# Designing a nanobody against a phage head-tail adapter protein

The surface this nanobody covers is made mostly of β-strands, with exposed hydrophobic side chains, a few charges and an adjoining glycine-rich loop. It belongs to a phage head-tail adapter protein from Bacillales, and the sequence may represent just one domain.

Target: MNEEFPHHVEFQIVGKVPDGGGGYKEDWVTVLDFNGFLDTPNSQELFQAQQLNYTLDRNLFYPYRTDVKEQMRCLFRYDSTVETYELVSKPQDQGGQRETMKLMLKLVPNG

Starting nanobody: QVQLQESGGGLEQAGDSLRLSCAASGLTSSVYAMGWFRQAPGKEREFVAYIPVYIGTAYYTNSVKGRFTISRDNAKNTVYLQMNSLKPEDTAVYYCARSAEILVSVDAEDYTYWGQGTQVTVSS

Modelled complex:
């Protein structure tokens, strides 16, 4: 059990896939999965987001990696619940030390 | 550099089964989705099947769904295509393909790395 990163997340990109009827469609396709830590933004972060007129619902922290891209979306599955998040900005290397990434997320309403 | 090597092609009768393999060699900075395409004489290369390397649902073109199964062995960097209930229209050169960047597509033009192809011939 990894207590630092207890939350399993998936990352998806839009891709061109078969539609089941002989044609093709764009759809979200899972391309990464790993464990991270979904955390609630602190009061200062929420106030700053309000002042700059963007939505911030969660911060995701995860071990250093460079393959999470701004055009992806993030899924968090817990028990029977699926939460879908879009990325507010590029993932950030906290302190530039190549140890922990921070990613700001906005919850997408169901569907 | 990244190289892809298909194997397992051959001559089969309609209704038979065949398993293709695609081994990847040459380390890259990223490992992304791999797929199979095929090209019959005089036709354009068409999408057959795709599976994400990390996780994900396999995708198939309609004409092979239920008959072909794509699978992978990440420890060997190898992708397989199990072809059951073969039909003469499955006759083609089968190519393994991989992109240089993270993307998913059924369009051959979006894939960077290709194997040399392996011939599958199905007689009636």
């Amino acid at each position: 059990m990894n207590e630092e990163f207890p939350h399993h997340v998936e990352f998806q990109i839009v891709g061109k896939v078969p539609d089941g009827g002989g044609g093709y469609k764009e759809d979200w396709v899972t391309v990464l999965d790993f464990n991270g830590f979904l955390d609630t933004p602190n009061s200062q972060e929420l106030f700053q987001a309000q002042q700059l007129n963007y939505t911030l619902d969660r911060n995701l922290f995860y071990p250093y990696r460079t393959d999470v891209k701004e055009q992806m979306r993030c899924l968090f599955r817990y028990d029977s619940t699926v939460e879908t998040y879009e990325l507010v900005s590029k993932p950030q290397d906290q302190g530039g030390q190549r140890e922990t990434m921070k990613l700001m997320l906005k919850l997408v309403p169901n569907g | 550099q990244v190289q892809l090597q298909e194997s397992g092609g051959g001559l089969e009768q309609a209704g038979d089964s065949l398993r293709l393999s695609c081994a990847a060699s040459g380390l890259t900075s990223s490992v992304y989705a791999m797929g199979w395409f095929r090209q019959a004489p005089g036709k354009e290369r068409e999408f057959v099947a795709y599976i994400p390397v990390y996780i994900g649902t396999a995708y198939y073109t309609n004409s092979v769904k239920g008959r072909f199964t794509i699978s992978r062995d990440n420890a060997k960097n190898t992708v397989y295509l199990q072809m059951n209930s073969l039909k003469p229209e499955d006759t083609a050169v089968y190519y393994c393909a991989r992109s240089a960047e993270i993307l998913v597509s059924v369009d051959a033009e979006d894939y960077t790395y290709w194997g040399q192809g392996t011939q599958v011939t199905v007689s009636s």

Every structure and binding effect here is a computational prediction, with no experimental measurement behind it. Residues are numbered sequentially along each chain, without an antibody numbering scheme.

At the start, the binder's CDR3 lies along the target strand that carries K16, with V104 and V106 making backbone hydrogen bonds to that residue. CDR2 covers target V17, P18 and the stretch from T30 to D33. Each design mutates the current lead, initially this starting nanobody, and is compared with it.

## 1. Y59W

With Y59W in CDR2, computed binding goes down. The tyrosine rests against target V17 and P18, whereas the tryptophan variant cannot be placed reliably on the target. The larger indole may not fit, though there are no dependable contacts to confirm this.

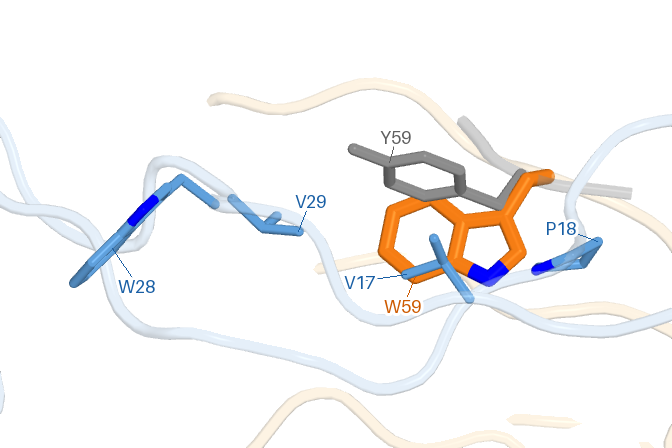
Y59W near target V17, P18 and V29, with the old side chain gray, the new one orange and target residues blue. Throughout, dashed lines are the polar contacts of just the one model drawn; the text counts only contacts that most of the models share.

## 2. V104A and D107V

Computed binding goes up when CDR3 takes V104A and D107V together. A104 loses valine's contact with target G15 but keeps I13, V29 and the backbone hydrogen bond to K16. V107 trades aspartate's salt bridge with target K16 for nonpolar contact with K16 and Y24, while binder D110 takes over the charge pairing.

The loop thus seems to add hydrophobic contact and still satisfy the lysine, although neither mutation can be credited separately. Both enter the current lead.

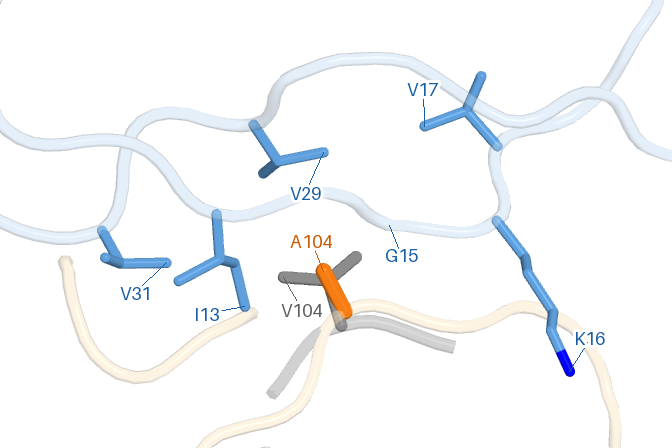
V104A beside target I13, G15, K16 and V29.

## 3. D110P

D110P in CDR3 sends computed binding down sharply. The aspartate forms the salt bridge to target K16, and with proline the model finds no trustworthy binding position. Proline both removes the charge and restricts the backbone, so either effect could be responsible.

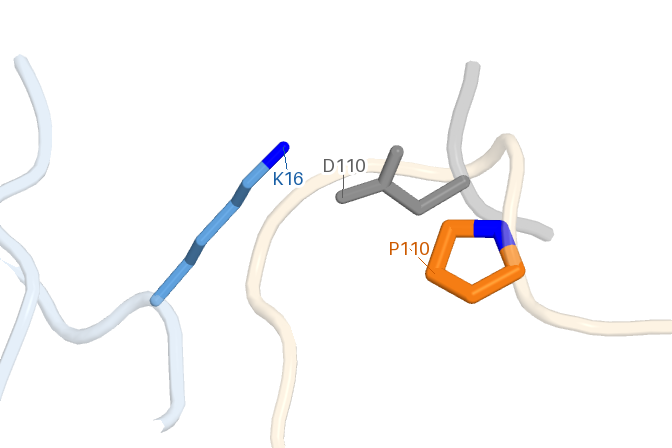
D110P with target K16.

## 4. Y54F

Y54F in CDR2 leaves computed binding essentially unchanged. Both rings lie against target L32, which suggests that the hydroxyl adds little to this hydrophobic contact. The current lead keeps tyrosine.

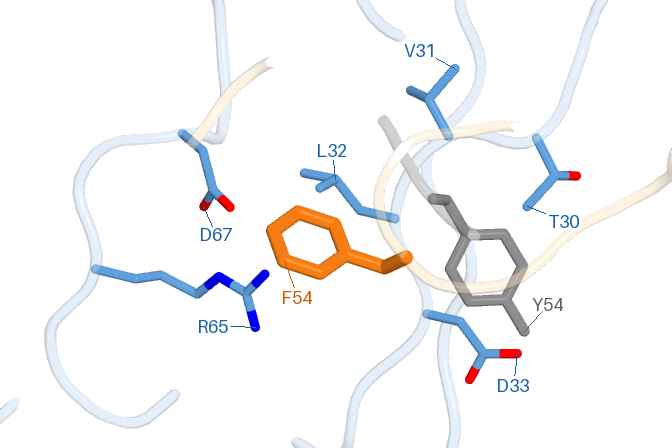
Y54F near target V31, L32 and D33.

## 5. I102V

Shortening a CDR3 side chain with I102V makes no clear difference to computed binding. Valine retains isoleucine's contacts with target I13 and V31 and adds M72, while framework N62 meets target G20. The extra carbon of isoleucine appears dispensable, but the mutation is not adopted.

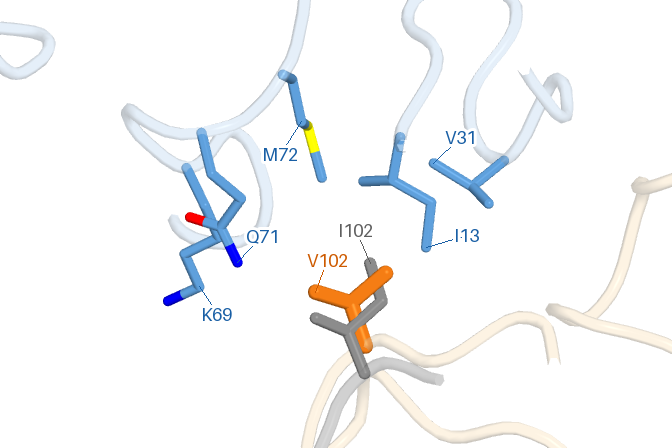
I102V among target I13, V31 and M72.

## 6. A104S

A104S in CDR3 brings computed binding down. Serine preserves the backbone hydrogen bond to target K16 and the contact with V29, but loses I13. A hydroxyl probably suits this nonpolar spot less well than alanine's methyl group, since it is costly to bury without a partner.

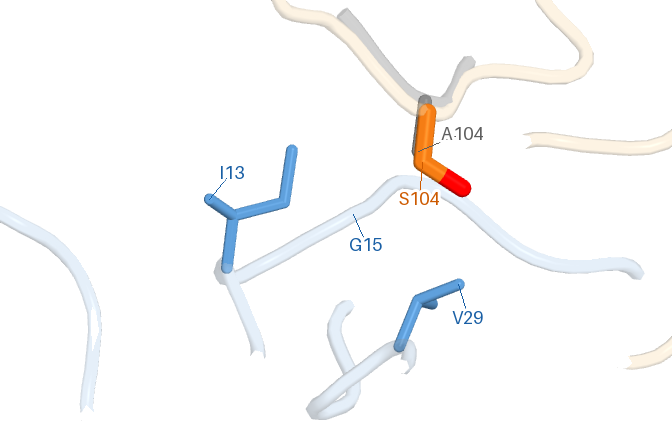
A104S beside target I13, G15 and V29.

## 7. Y50F

For Y50F in CDR2, computed binding goes up. Tyrosine only grazes target K16, V17 and V29, and phenylalanine grazes just K16. Binder N62 gains contact with target G20, but that also happens in design 5 without benefit.

The contacts therefore do not explain the gain, though shedding a poorly satisfied hydroxyl might. F50 joins the current lead.

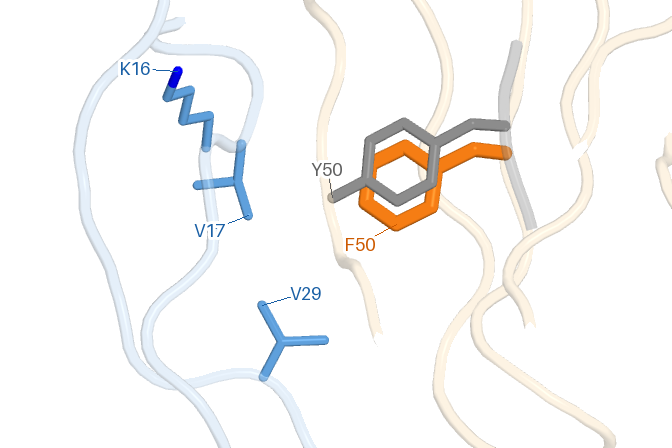
Y50F near target K16, V17 and V29.

## 8. V31I

Computed binding holds about level with V31I in the binder's CDR1. Either side chain touches target D67, and binder I55 loses contact with target L32. Extra hydrocarbon has little obvious use beside an aspartate, and valine stays.

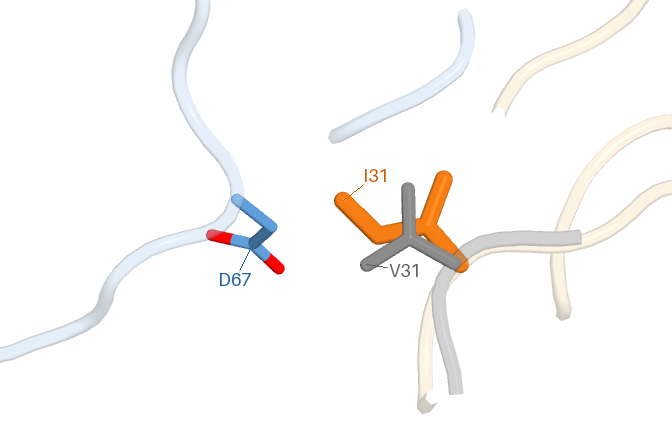
Binder mutation V31I next to target D67.

## 9. I55N and V106Y

Combining I55N in CDR2 with V106Y in CDR3 drives computed binding far down. N55 still reaches target L32 and D33 but loses T30 and V31. Y106 keeps the backbone bond to target K16 and adds hydrogen bonds to the backbone of G23 and Y24, yet no longer leans against K16.

Binder P52 gains target V31, but Y59 loses target P18, and N62 loses its contact and hydrogen bond with target G20. The new bonds apparently cannot offset these losses. Either mutation, or both, could be the cause, and neither is kept.

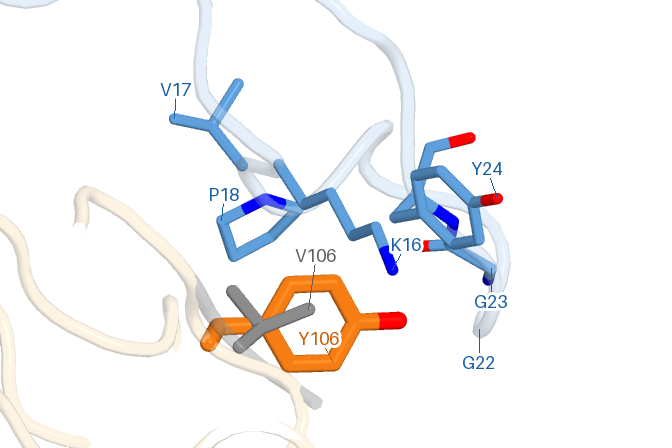
V106Y among target K16, V17, P18, G23 and Y24.

## 10. A104Y

A104Y in CDR3 takes computed binding down steeply. Tyrosine keeps the backbone bond to target K16 and the V29 contact, but exchanges I13 for V31. Binder I102 shifts from target V31 to K69, and V107 loses target K16, while F47 gains target P18 and S105 gains K16. The ring seems too bulky to fit without displacing its neighbors.

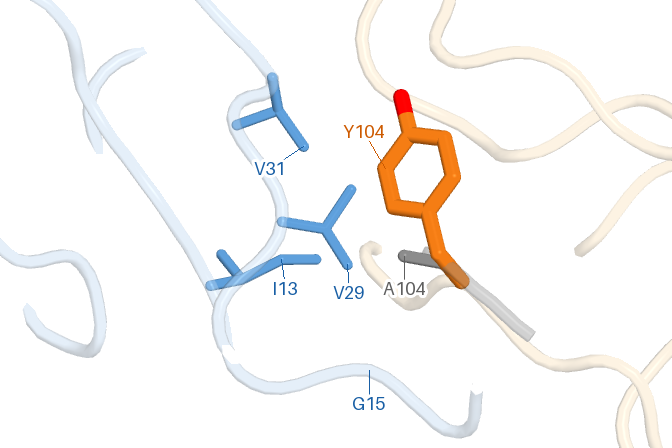
A104Y with target I13, G15, V29 and V31.

## 11. S105W

A large drop in computed binding follows S105W in CDR3. Serine has only a glancing contact with target K16, and the tryptophan variant yields no reliable complex. Position 105 sits between the two residues that bond to the target backbone, so bulk here may disrupt that pairing.

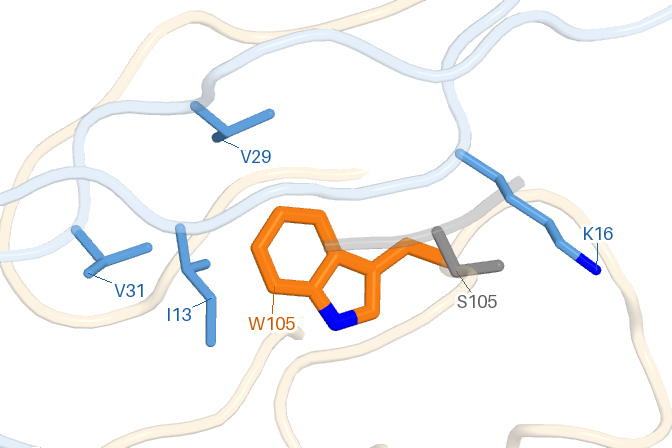
S105W near target I13, K16, V29 and V31.

## 12. Y59L

Computed binding goes down with Y59L in CDR2. In the current lead, tyrosine spans target V17, P18 and V29, while leucine reaches only V17. Binder I55 also loses target L32, and N62 loses its hydrogen bond and contact with G20. A branched aliphatic side chain seems unable to cover this patch as a flat ring does.

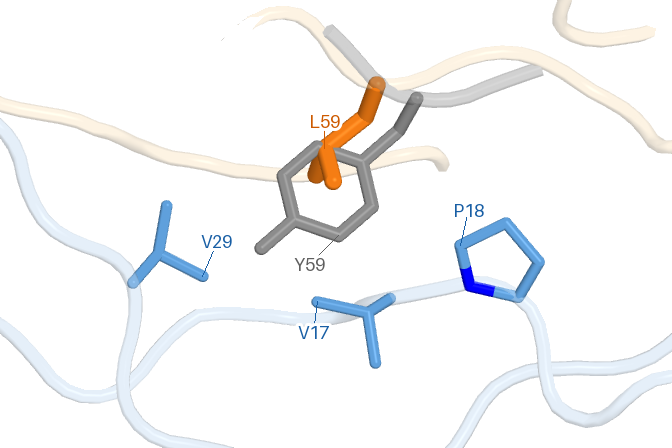
Y59L beside target V17, P18 and V29.

## 13. Y59F

Y59F, at the same CDR2 position, has no appreciable effect on computed binding. Phenylalanine retains target V17, P18 and V29, although binder I55 again loses target L32. Taken with the leucine and tryptophan designs, this suggests that a six-membered ring fits best and its hydroxyl is optional. Tyrosine remains in the current lead.

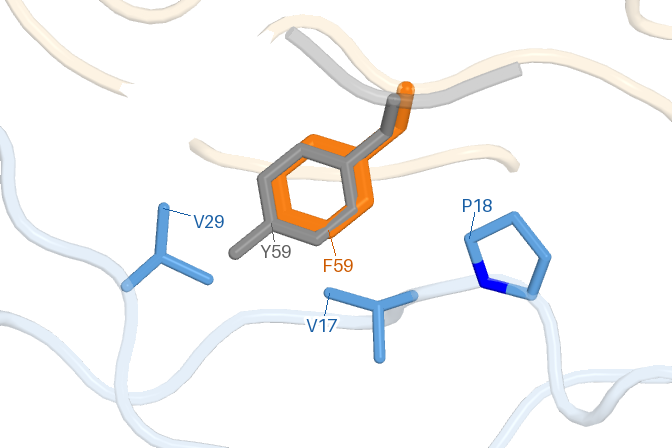
Y59F with target V17, P18 and V29.

## 14. I102N

I102N in CDR3 moves computed binding up. Isoleucine sits against target I13 and V31, whereas asparagine merely brushes I13, K69 and M72. The binder's own V31, in CDR1, now contacts target V31, L32 and M72, while A104 loses target I13.

The benefit may be indirect: a polar residue that withdraws from the hydrophobic patch could let CDR1 settle there, which the still nonpolar valine of design 5 does not achieve. N102 is carried into the current lead.

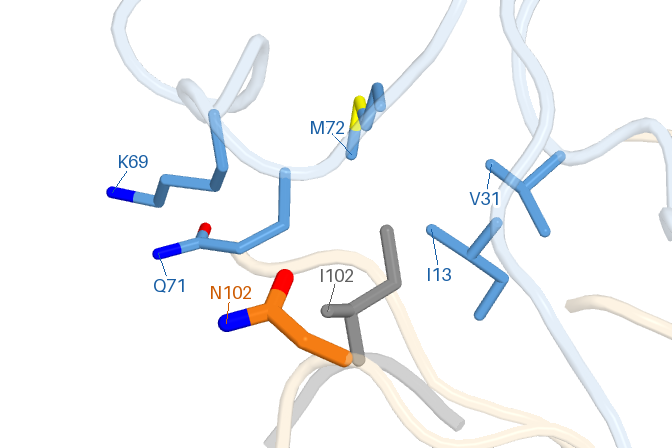
I102N near target I13, V31, K69 and M72.

## 15. S29L and S105V

With S29L in CDR1 and S105V in CDR3, computed binding goes down a long way. The original serines make only light contact, S29 with target T66 and D67, and S105 with target K16. The variant has no credible modelled position, so the two effects cannot be separated. Larger hydrophobic groups may be ill suited to either polar setting.

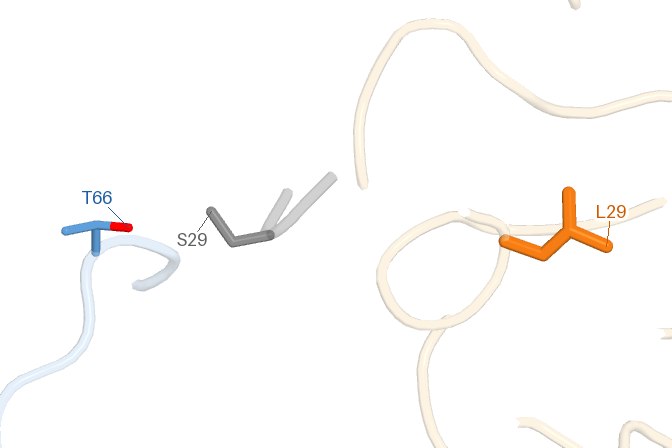
S29L near target T66, with the variant laid onto the earlier design's pose.

## 16. V31R and I55F

Pairing V31R in CDR1 with I55F in CDR2 pulls computed binding down heavily. Arginine abandons valine's contacts with target V31, L32 and M72, reaching D67 but also approaching the like charge of K69. F55 retains only D33 from the target's T30–D33 stretch.

Binder F47 gains target P18 and P52 gains target V29, apparently too little to compensate. Lost hydrophobic contact and charge repulsion are both plausible causes, and neither mutation is tested alone.

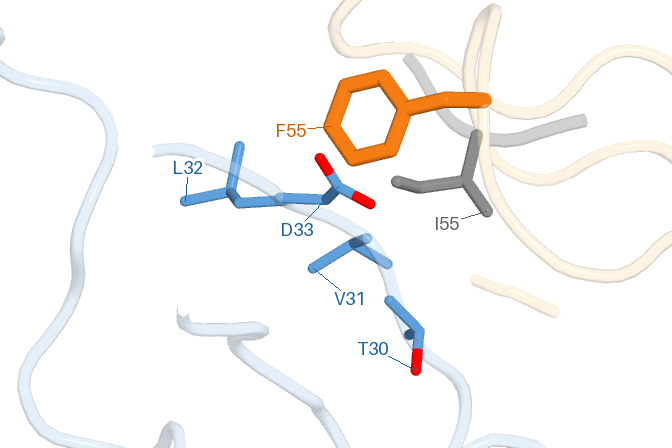
I55F beside target T30, V31, L32 and D33.

## 17. Y59M and S105G

Computed binding goes far down for Y59M in CDR2 together with S105G in CDR3. Methionine holds target V17 and P18 but misses V29, and glycine, like serine, only skims target K16. Binder I55, N62 and A104 lose target T30, G20 and V29, respectively. The missing ring, a more flexible CDR3 or both could be loosening the interface.

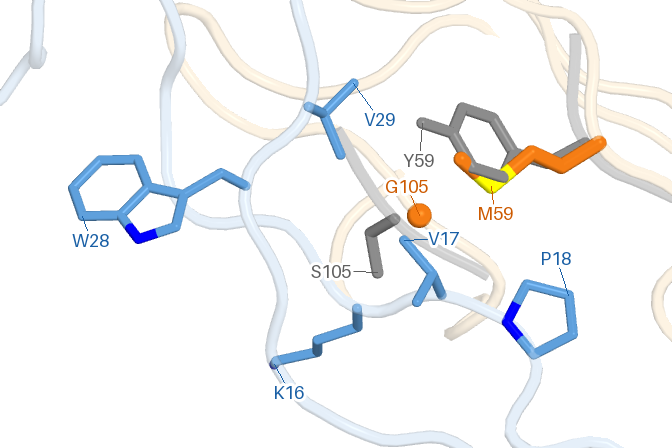
Y59M and S105G near target K16, V17, P18 and V29.

## 18. F50L

F50L in CDR2 shifts computed binding down. Phenylalanine lightly touches target K16 and V17, leucine only K16, and binder N62 loses contact with target G20. These small differences explain little, but the ring may help support the neighboring binder loops. F50 is retained.

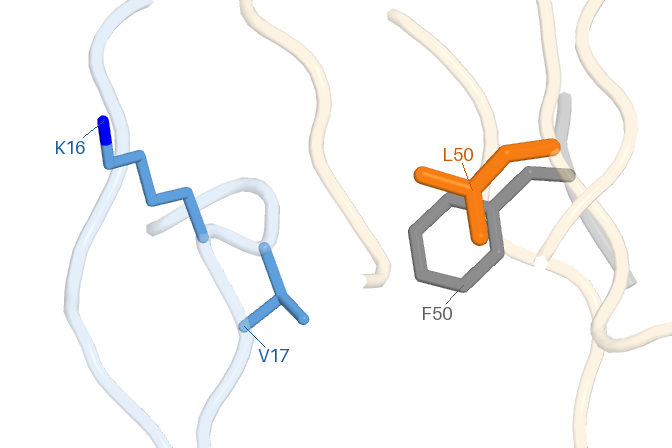
F50L near target K16 and V17.

## 19. S29G

Computed binding stays about the same after S29G in CDR1. Serine's faint contacts with target T66 and D67 give way to no consistent contact, while binder S30 gains a hydrogen bond to D67. The side chain at 29 seems to contribute little, and the current lead is unchanged.

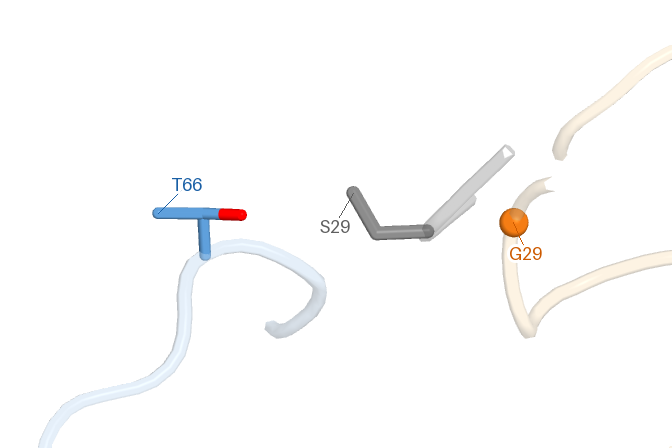
S29G near target T66.

## The resulting nanobody

The best overall is design 14, which carries Y50F, I102N, V104A and D107V. Its computed binding is far above that of the starting nanobody, and its interface is predicted with confidence.

Final sequence: QVQLQESGGGLEQAGDSLRLSCAASGLTSSVYAMGWFRQAPGKEREFVAFIPVYIGTAYYTNSVKGRFTISRDNAKNTVYLQMNSLKPEDTAVYYCARSAENLASVVAEDYTYWGQGTQVTVSS

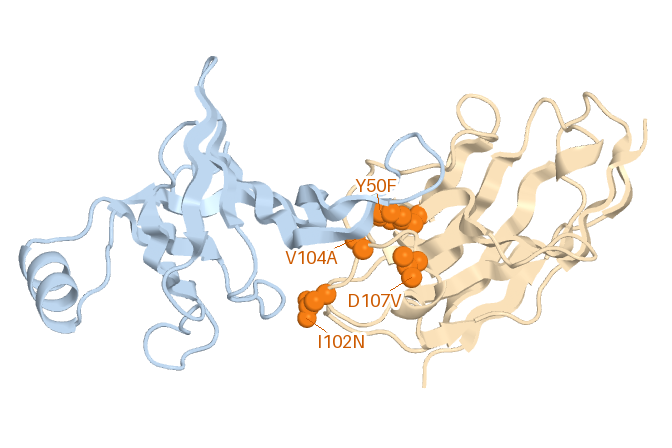
The final complex, with the target pale blue, the binder pale orange and side chains that differ from the start as orange spheres.

## What the predictions favor on this target

The predictions favor a CDR3 organized around target K16. Binder A104 and V106 bond to its backbone, V107 lies against it and target Y24, and D110 pairs with its charge. Position 104 does best small and nonpolar, and serine remains the best-supported choice at 105.

The target's hydrophobic patches call for closely fitted side chains. Tyrosine or phenylalanine at binder 59 covers target V17, P18 and V29, and either ring at 54 covers target L32. Binder V31, P52 and I55 meet the patch around target V31, while N62 hydrogen-bonds to the backbone of target G20. Residues with little direct contact also matter: phenylalanine is preferred to tyrosine or leucine at binder 50, and asparagine to isoleucine at 102.

The predictions argue against serine or tyrosine at binder 104, tryptophan at 105, proline at 110, and leucine or tryptophan at 59. The mutations I55N, I55F, V106Y, V31R, S29L, S105V, S105G and Y59M warrant caution, but they appear only in pairs, so their individual costs remain unknown.